The starting design is a 119-residue nanobody set against an MPN domain-containing protein from Gammaproteobacteria. The structures are models, and computation alone decides whether a change strengthens binding, weakens it or leaves it alone.

Target: MNLLRPRIALLEYEVFMVVFLDSQHKVIAIEEMFRGSISSASVYPREVAKAVLMHNAVAVIFAHNHPSGQTDPSLADKDITHALMNALSLFDVRVLDHFIFGAGPTVSMAERGML

Starting nanobody: QVQLVESGGGLVQAGGSLRLSCAASGSISSNNSMGWYRQAPGKQRELVAAISYDGDTVYADSVKGRFTISRDNAKNTVYLQMNSLKPGDTAVYYCNLEDLPDYRLKQYWGQGTQVTVSS

The two are predicted to dock like this:
Amino acid sequence: MNLLRPRIALLEYEVFMVVFLDSQHKVIAIEEMFRGSISSASVYPREVAKAVLMHNAVAVIFAHNHPSGQTDPSLADKDITHALMNALSLFDVRVLDHFIFGAGPTVSMAERGML
Amino acid sequence: QVQLVESGGGLVQAGGSLRLSCAASGSISSNNSMGWYRQAPGKQRELVAAISYDGDTVYADSVKGRFTISRDNAKNTVYLQMNSLKPGDTAVYYCNLEDLPDYRLKQYWGQGTQVTVSS
Repeated sequence: MNLLRPRIALLEYEVFMVVFLDSQHKVIAIEEMFRGSISSASVYPREVAKAVLMHNAVAVIFAHNHPSGQTDPSLADKDITHALMNALSLFDVRVLDHFIFGAGPTVSMAERGML
Repeated sequence: QVQLVESGGGLVQAGGSLRLSCAASGSISSNNSMGWYRQAPGKQRELVAAISYDGDTVYADSVKGRFTISRDNAKNTVYLQMNSLKPGDTAVYYCNLEDLPDYRLKQYWGQGTQVTVSS
């Protein structure tokens, strides 16, 4: 399963995707979990945690797009990522990365040292 | 290490067509996306079209209906068929590969090929 999904990069609205991984880091599922303005008020850790438990995931990767086109992580992106990491740590589920898509090249928050 | 080799650019009159090709060599996982960006003078590099290994595509609104991206996975080659070219399509076109070996993002760029559309 290919994790890179070009079709979300140029959407005029934000989508928040979760990739669920098993203990061998194989993809279990990829879900669009939230749509619209992506913020701590619109991304719900309990819904992500429910989906993690339903899939028996041990790790996740997050992805979302910026309709503006620029792919630098925002303060809101950092806040959401850390809130989700804190929530999932209670279940020993690792967040491996958060990718940002747009009109610019894809950004890895892990590579930028932001996790 | 991966190398990208682009071809197919040049000068064409408005309404004409060009086909860009980009061949990737080296060790590439099956978890990748290839595409084209363009940069006109004084502007930022912008995504034109991209296609994933499993065929998922995206196009910038300015090229929809005129450009078609495709790939040959056996050759690790991506193609951009550019029809009904306009002077506004004039730019340097860069091939891009994004690869996720072991879920670590690796990004590669071609040297760029000039496309010039005259009126």

Numbering runs sequentially along each chain, without an antibody scheme, and every swap is in the binder. CDR1 and CDR2 lie along the target's N-terminal stretch, from Asn2 to Leu10. CDR3 reaches a greasy patch around target Leu3, Ile61 and Phe99 and hydrogen-bonds to Thr106, while the framework rests on the target's Ala103–Pro105 loop.

## Smaller side chains at 58 and 100

What happens with Asn32Ile + Val58Thr + Leu100Ala? Asn32 grazes target Asn2 and Leu4, Val58 rests on Pro6, Arg7 and Leu10, and Leu100 covers Leu3, Leu4 and Phe99.

Predicted affinity decreases sharply, and no reliable pose emerges. Alanine probably leaves the greasy patch uncovered, though all three swaps are suspects.

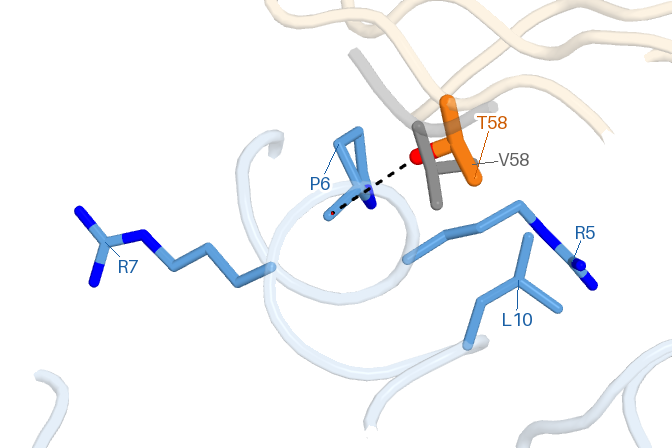
Val58Thr beside target Pro6, Arg7 and Leu10, with the old side chain gray, the new one orange and the target blue. Dashes in these pictures mark polar contacts in a single prediction; the text goes by what most predictions agree on, which may be fewer bonds.

## Charges at 52 and 98

How does Ile51Leu + Ser52Asp + Glu98Arg fare? In CDR2, Ile51 skims target Pro6 and Ser52 sits against it; in CDR3, Glu98 hydrogen-bonds to Thr106.

The mutant is far less likely to bind, by the model, which cannot place it confidently. Arginine lacks glutamate's hydrogen-bond acceptors, and aspartate may be costly to bury against proline.

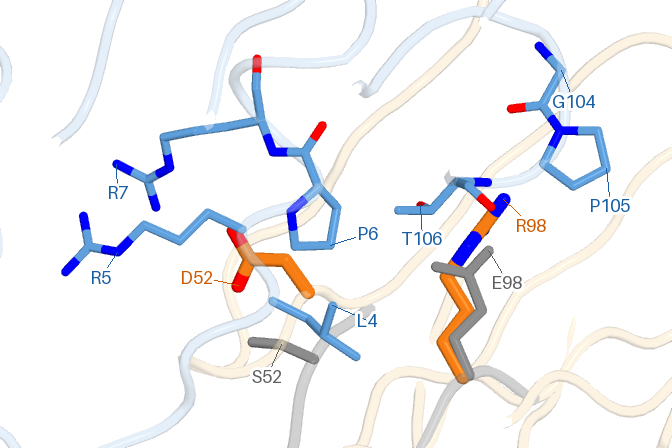
Glu98Arg and Ser52Asp, laid onto the earlier pose, near target Thr106 and Pro6.

## One swap in each CDR

And Asn31Arg + Ala50Val + Leu105Glu? Asn31 contacts target Asn2 and the Leu3 backbone, Ala50 meets Pro6, and Leu105 leans on Thr106.

The modelled interface deteriorates badly, leaving no dependable arrangement. Valine may crowd Pro6, and glutamate puts charge where a nonpolar side chain lay.

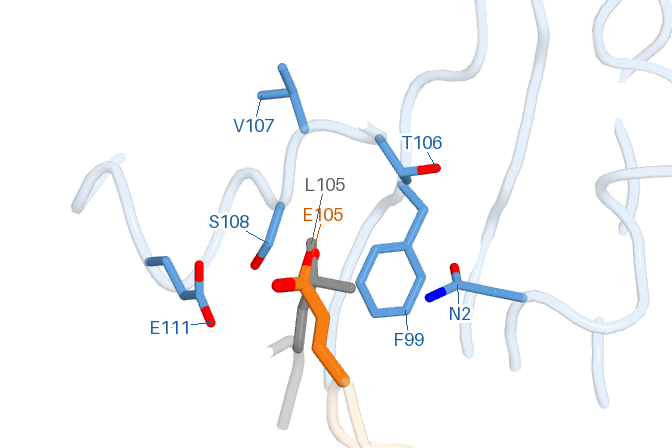
Leu105Glu near target Phe99, Thr106 and Ser108.

## Shortening two CDR3 side chains

Consider Val58Ile + Glu98Asp + Leu100Ser, which alters the contacts with target Pro6–Leu10, Thr106 and the Leu3 patch, respectively. Which way does it go?

It is predicted to destabilize the complex greatly. The pose shifts: Ile58 reaches target Leu3, Asp98 pairs with Arg5, and Ser100 touches only Met1. Losing leucine's nonpolar bulk plausibly lets the binder slide.

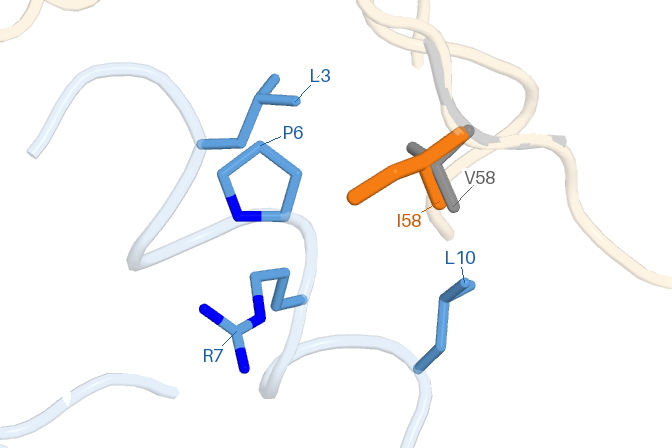
Val58Ile, with the old binder laid onto the new pose, near target Leu3, Pro6 and Leu10.

## Removing acids from CDR2

What about Tyr53Gln + Asp54Ser + Asp56Arg? The first two positions hardly touch target Asn2, while Asp56 lies on Pro6 and forms a salt bridge with Arg7.

Predicted affinity decreases steeply, with no trustworthy pose. Two acids disappear and a positive charge arrives near the target's arginines, so repulsion is a reasonable guess.

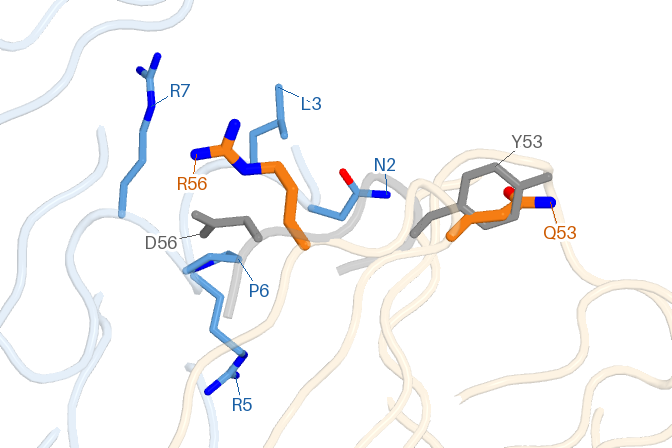
Asp56Arg and Tyr53Gln along target Asn2, Arg5 and Arg7.

## Two tyrosines

Does the binder need its tyrosines at 53 and 103? Tyr53Asp + Tyr103Phe replaces one that brushes target Asn2 and one that lies on Leu3, Val27 and Ile61.

The modelled interface improves, and this mutant becomes the parent sequence. Phe103 contacts target Leu21, His25, Val27 and Ile61, while Asp53 remains peripheral. Dropping the hydroxyl may suit this mostly nonpolar site, though the added acid could also contribute.

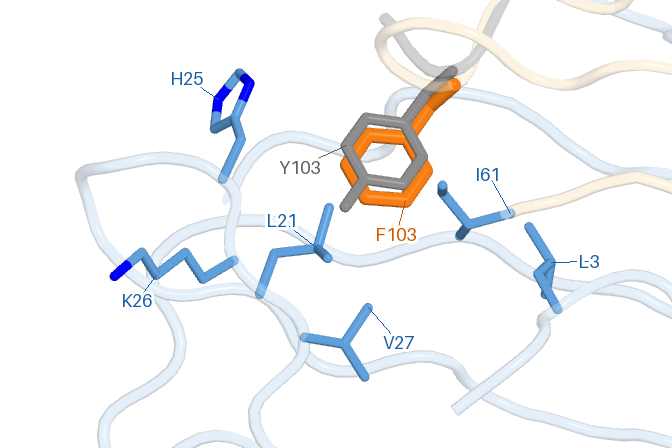
Tyr103Phe among target Leu21, His25, Val27 and Ile61.

## Glycine at 58

Where does Val58Gly + Glu98Asp + Asp99Asn lead? Val58 covers target Pro6, Arg7 and Leu10, Glu98 bonds to Thr106, and Asp99 grazes Leu4.

Predicted affinity increases, and all three swaps carry forward. Gly58 scarcely touches the target, Asp98 still bonds to Thr106, and Asn99 has no lasting contact. Binder Thr57 gains a backbone hydrogen bond with target Arg7, and Asp56 a salt bridge with Arg5. Perhaps removing the valine lets the backbones approach.

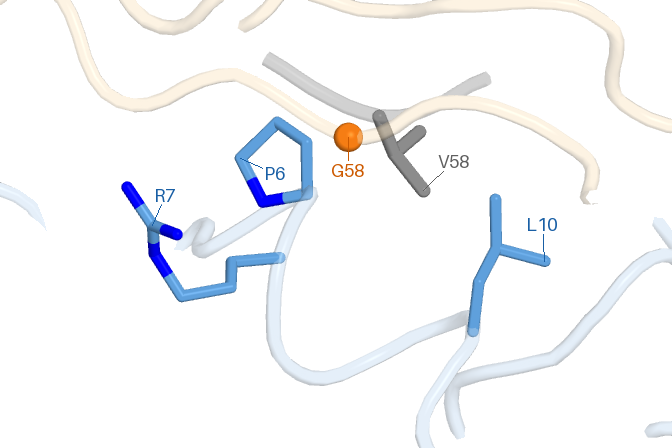
Val58Gly opposite target Pro6, Arg7 and Leu10.

## An acid at 33

What follows from Ser33Asp + Gly58Thr + Leu100Ile? Ser33 rests on target Leu4, Gly58 lies lightly by Pro6, and Leu100 spans Leu3, Leu4 and Phe99.

The model finds this mutant much less likely to bind. Asp33 pairs with target Arg5 and Thr58 meets Pro6, but Ile100 exchanges both leucines for Met1, and binder Ala50 leaves Pro6. The new salt bridge apparently cannot pay for the disturbed packing.

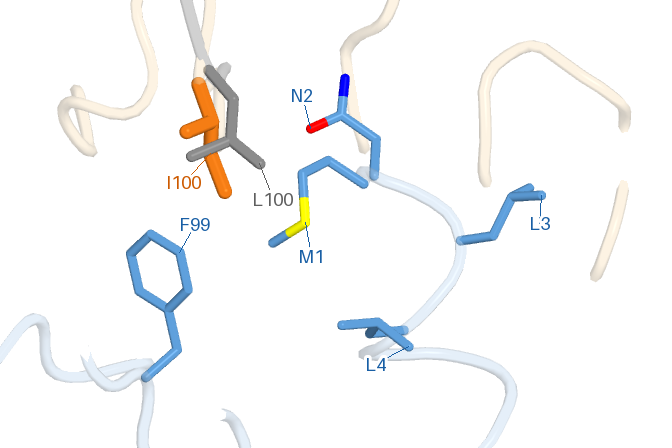
Leu100Ile near target Met1, Leu3, Leu4 and Phe99.

## Positions 31 and 59

Does Asn31Thr + Tyr59His matter? Asn31 sits against target Asn2, and Tyr59 only skims Leu10.

Predicted affinity is essentially unchanged, so the parent sequence stays. Both new residues keep the old contacts, although binder Thr57 loses its backbone bond to target Arg7. These positions seem to tolerate modest changes.

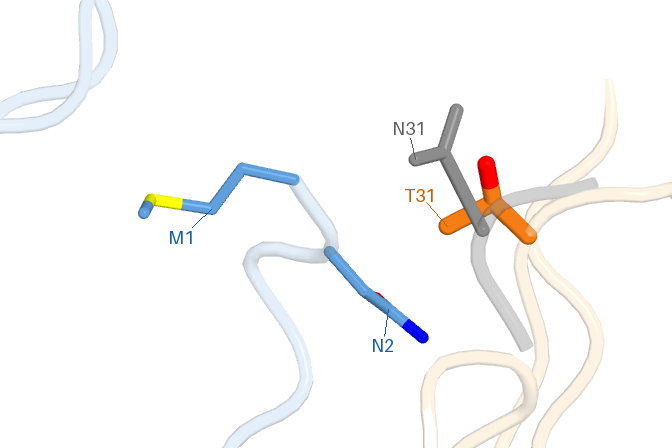
Asn31Thr beside target Met1 and Asn2.

## Three aspartates

How about Asp54Gly + Asp98Thr + Asp102Glu? Asp54 now pairs with target Arg5, Asp98 bonds to Thr106, and Asp102 has no steady partner.

The combination is predicted to destabilize the complex severely. Glu102 reaches target His25, but positions 54 and 98 lose contact. Two polar anchors probably outweigh one peripheral touch.

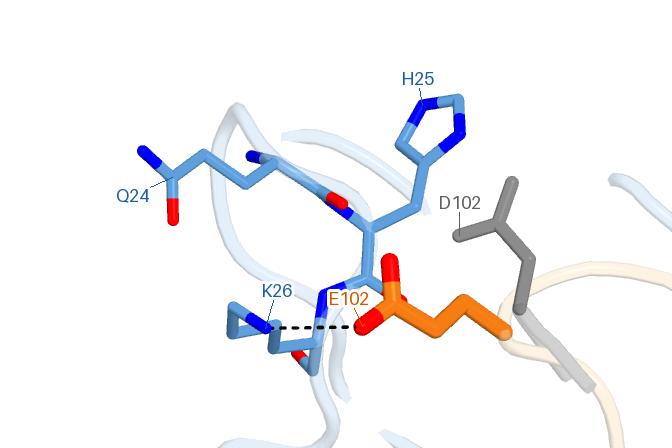
Asp102Glu, with the old binder laid onto the new pose, near target His25.

## Arginine at 107

What does Ser52Asn + Asp54Gly + Gln107Arg do? Ser52 brushes target Asn2, Leu4 and Pro6, Asp54 holds Arg5, and Gln107 bonds to the Thr106 backbone.

The modelled interface deteriorates markedly. The binder adopts a different pose, with Asn52 bonding to target Asp22, Arg107 pairing with Glu32, and Gly54 unengaged. The new bonds presumably reflect displacement from a better fit.

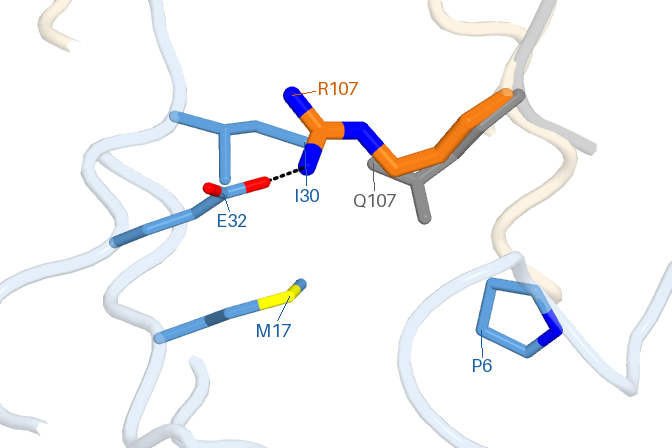
Gln107Arg, with the old binder laid onto the new pose, near target Ile30 and Glu32.

## Exchanging leucine and phenylalanine

Now take Asp56Gly + Phe103Leu + Leu105Phe. Asp56 engages target Arg5, Pro6 and Arg7; Phe103 touches Leu3, Leu21, His25, Val27 and Ile61; Leu105 covers Phe99, Thr106 and Ser108. What results?

The mutant is about as likely to bind, by the model, and is not adopted. Gly56 gives up nearly all contact, Leu103 retains target Leu21, His25 and Ile61, and Phe105 keeps leucine's partners. Either Asp56 is dispensable or the other swaps offset its loss.

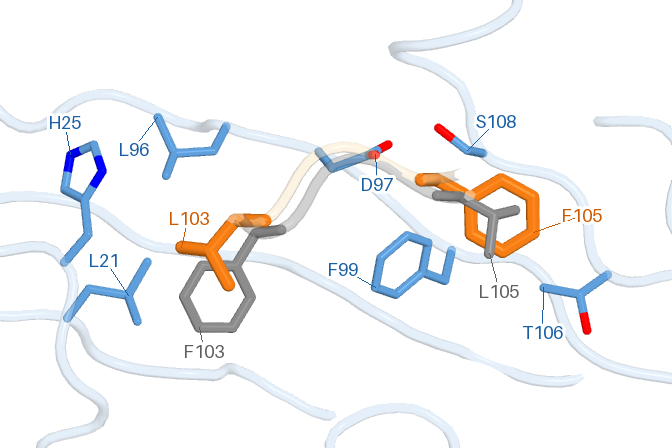
Phe103Leu and Leu105Phe near target Leu21, His25, Phe99 and Thr106.

## A longer acid at 54

And Ser29Gly + Asp54Glu + Phe103Leu? Ser29 has no steady contact, Asp54 pairs with target Arg5, and Phe103 occupies the patch around Leu21 and Ile61.

This set is predicted to stabilize the complex and becomes the parent sequence. Glu54 lies against target Met1 and Asn2 and bonds to their backbone, although binder positions 54 and 56 both give up their salt bridges to Arg5. Leu103 keeps target Leu21, His25 and Ile61, and Gly29 remains unengaged. Glutamate's extra reach is a plausible, unisolated cause.

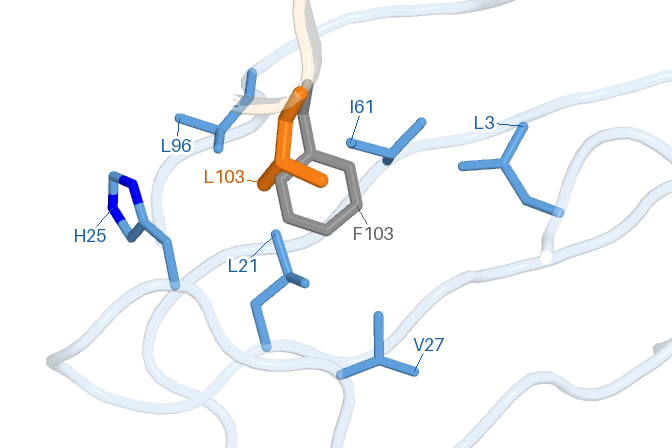
Phe103Leu among target Leu21, His25 and Ile61.

## Aromatic rings in CDR2

How do the rings of Asp56Tyr + Gly58Phe fare? Asp56 contacts target Arg5, Pro6 and the Arg7 backbone, while Gly58 barely meets Pro6, Arg7 and Leu10.

Predicted affinity decreases drastically, and the model offers no convincing pose. The rings are probably too bulky for this close approach.

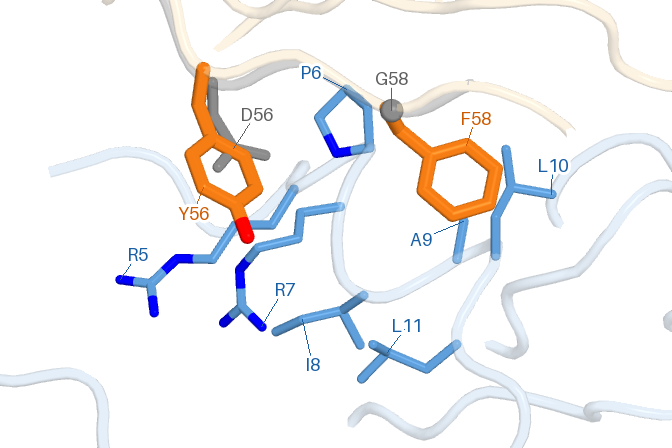
Asp56Tyr and Gly58Phe, laid onto the earlier pose, near target Pro6, Arg7 and Leu10.

## Arginine at 32, isoleucine at 100

What comes of Asn32Arg + Leu100Ile? The Asn32 backbone bonds to target Asn2, and Leu100 still covers Leu3, Leu4 and Phe99.

The modelled interface deteriorates. Arg32 only grazes target Asn2, Ile100 again trades Leu3 and Leu4 for Met1, and binder Glu54 loses Met1. Isoleucine branches nearer the backbone, so shape may matter here as well as greasiness.

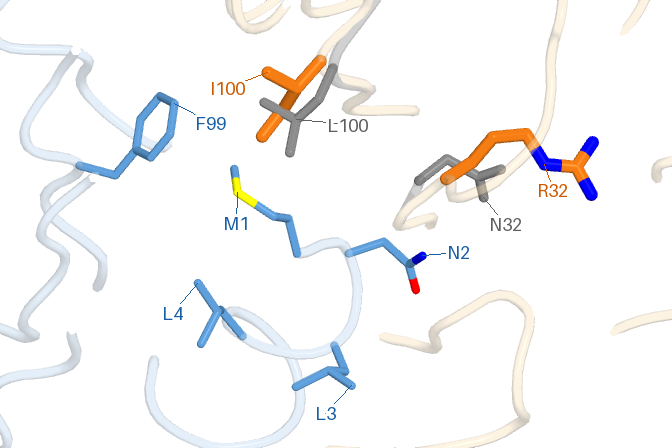
Leu100Ile and Asn32Arg near target Met1, Asn2 and Phe99.

## Three CDR3 positions

Which way does Asp98Leu + Leu100His + Leu103Met move things? Asp98 bonds to target Thr106, Leu100 covers the Leu3 patch, and Leu103 meets Leu21, His25 and Ile61.

By the model, binding becomes far less likely. Leu98 touches target Thr106 but cannot bond through its side chain, His100 keeps only Leu4, and Met103 loses His25. Thinner contact throughout CDR3 probably explains it.

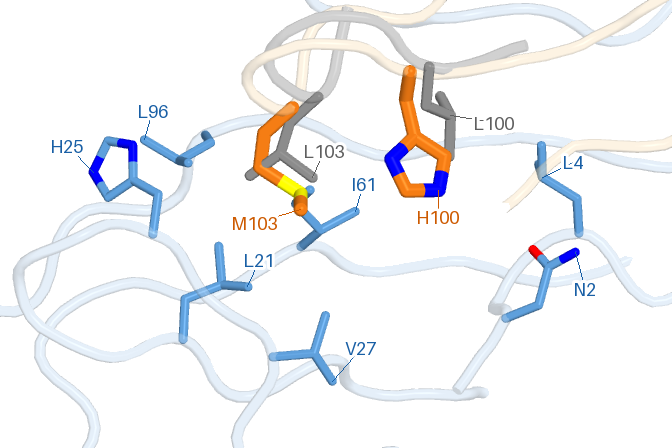
Leu103Met and Leu100His near target Leu4, Leu21 and Ile61.

## Larger nonpolar side chains

What if we add bulk with Asn32Phe + Ala50Ile + Gly58Ile? Asn32 bonds to target Asn2 through its backbone, Ala50 rests on Pro6, and Gly58 skims Pro6, Arg7 and Leu10.

The swaps are predicted to destabilize the complex strongly. Phe32 keeps the bond and Ile58 contacts target Pro6 and Leu10, but Ile50 moves to Arg5, and binder Glu54 loses its bonds to the N-terminus. The bulk may push that stretch out of place.

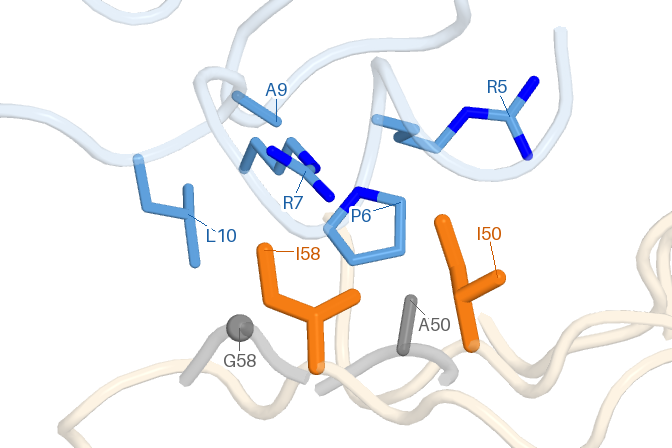
Gly58Ile and Ala50Ile near target Arg5, Pro6 and Leu10.

## Glycine at 50, tyrosine at 54

How does Ala50Gly + Glu54Tyr compare? Ala50 touches target Pro6, and Glu54 holds the backbone of Met1 and Asn2.

Predicted affinity decreases greatly. Gly50 hardly reaches target Pro6, Tyr54 merely leans on Asn2, and binder Asp56 loses Arg5, Pro6 and Arg7. Both the methyl group and the carboxylate may help position this segment.

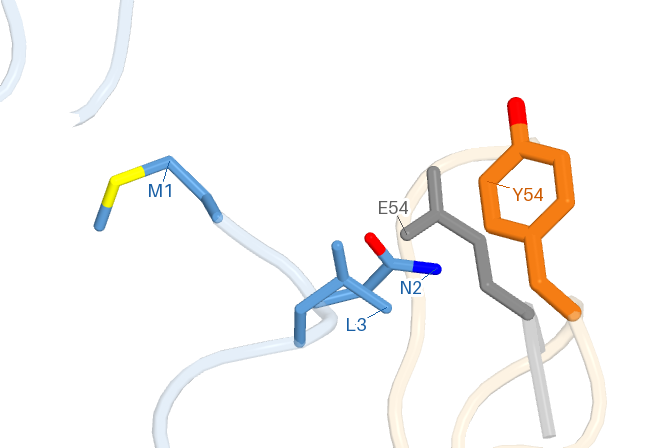
Glu54Tyr beside target Met1, Asn2 and Leu3.

## Positions 52 and 53

What about Ser52Phe + Asp53Thr? Ser52 lightly touches target Asn2, Leu4 and Pro6, and Asp53 now hydrogen-bonds to Asn2.

The mutant is less likely to bind, by the model. Phe52 lies on target Asn2 and Leu3, but Thr53 loses contact and binder Glu54 releases Met1. The ring's packing seems a poor trade for those polar bonds.

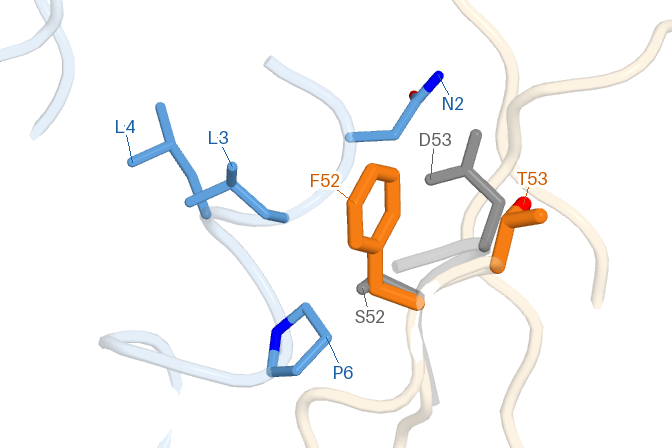
Ser52Phe and Asp53Thr near target Asn2, Leu3 and Pro6.

## What this target wants

The best design carries Ser29Gly + Tyr53Asp + Asp54Glu + Val58Gly + Glu98Asp + Asp99Asn + Tyr103Leu. Its interface is confidently modelled, and it is predicted to bind far better than the start.

Its sequence: QVQLVESGGGLVQAGGSLRLSCAASGSIGSNNSMGWYRQAPGKQRELVAAISDEGDTGYADSVKGRFTISRDNAKNTVYLQMNSLKPGDTAVYYCNLDNLPDLRLKQYWGQGTQVTVSS

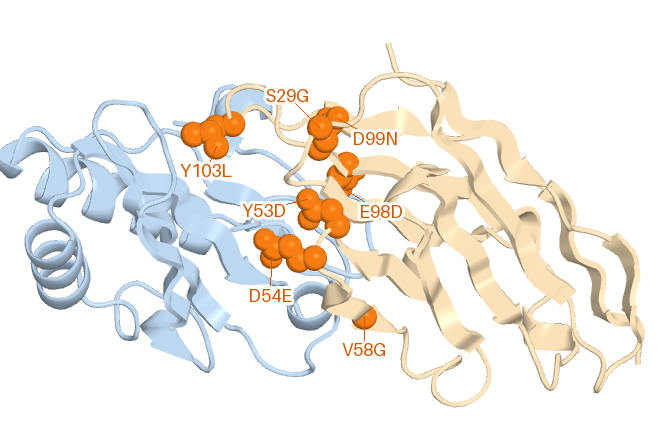
The final complex, with the target pale blue, the binder pale orange and side chains that differ from the start as orange spheres.

Because swaps always come in groups, preferences at single positions remain inferences. In CDR3, the predictions favor leucine at 100 against target Leu3, Leu4 and Phe99, leucine or phenylalanine at 103 against Leu21 and Ile61, and either of these at 105. Binder Asp98 and Gln107 supply hydrogen bonds to target Thr106, while framework Tyr37, Leu47 and Trp109 hold the neighbouring target loop.

In CDR2, they favor acids at 53 and 54 that bond to the target's N-terminus, and small residues around target Pro6: alanine at 50, serine at 52 and glycine at 58. They argue against bulk or positive charge along this stretch, against replacing binder Leu100 even with isoleucine, and against new salt bridges bought at the expense of the existing fit.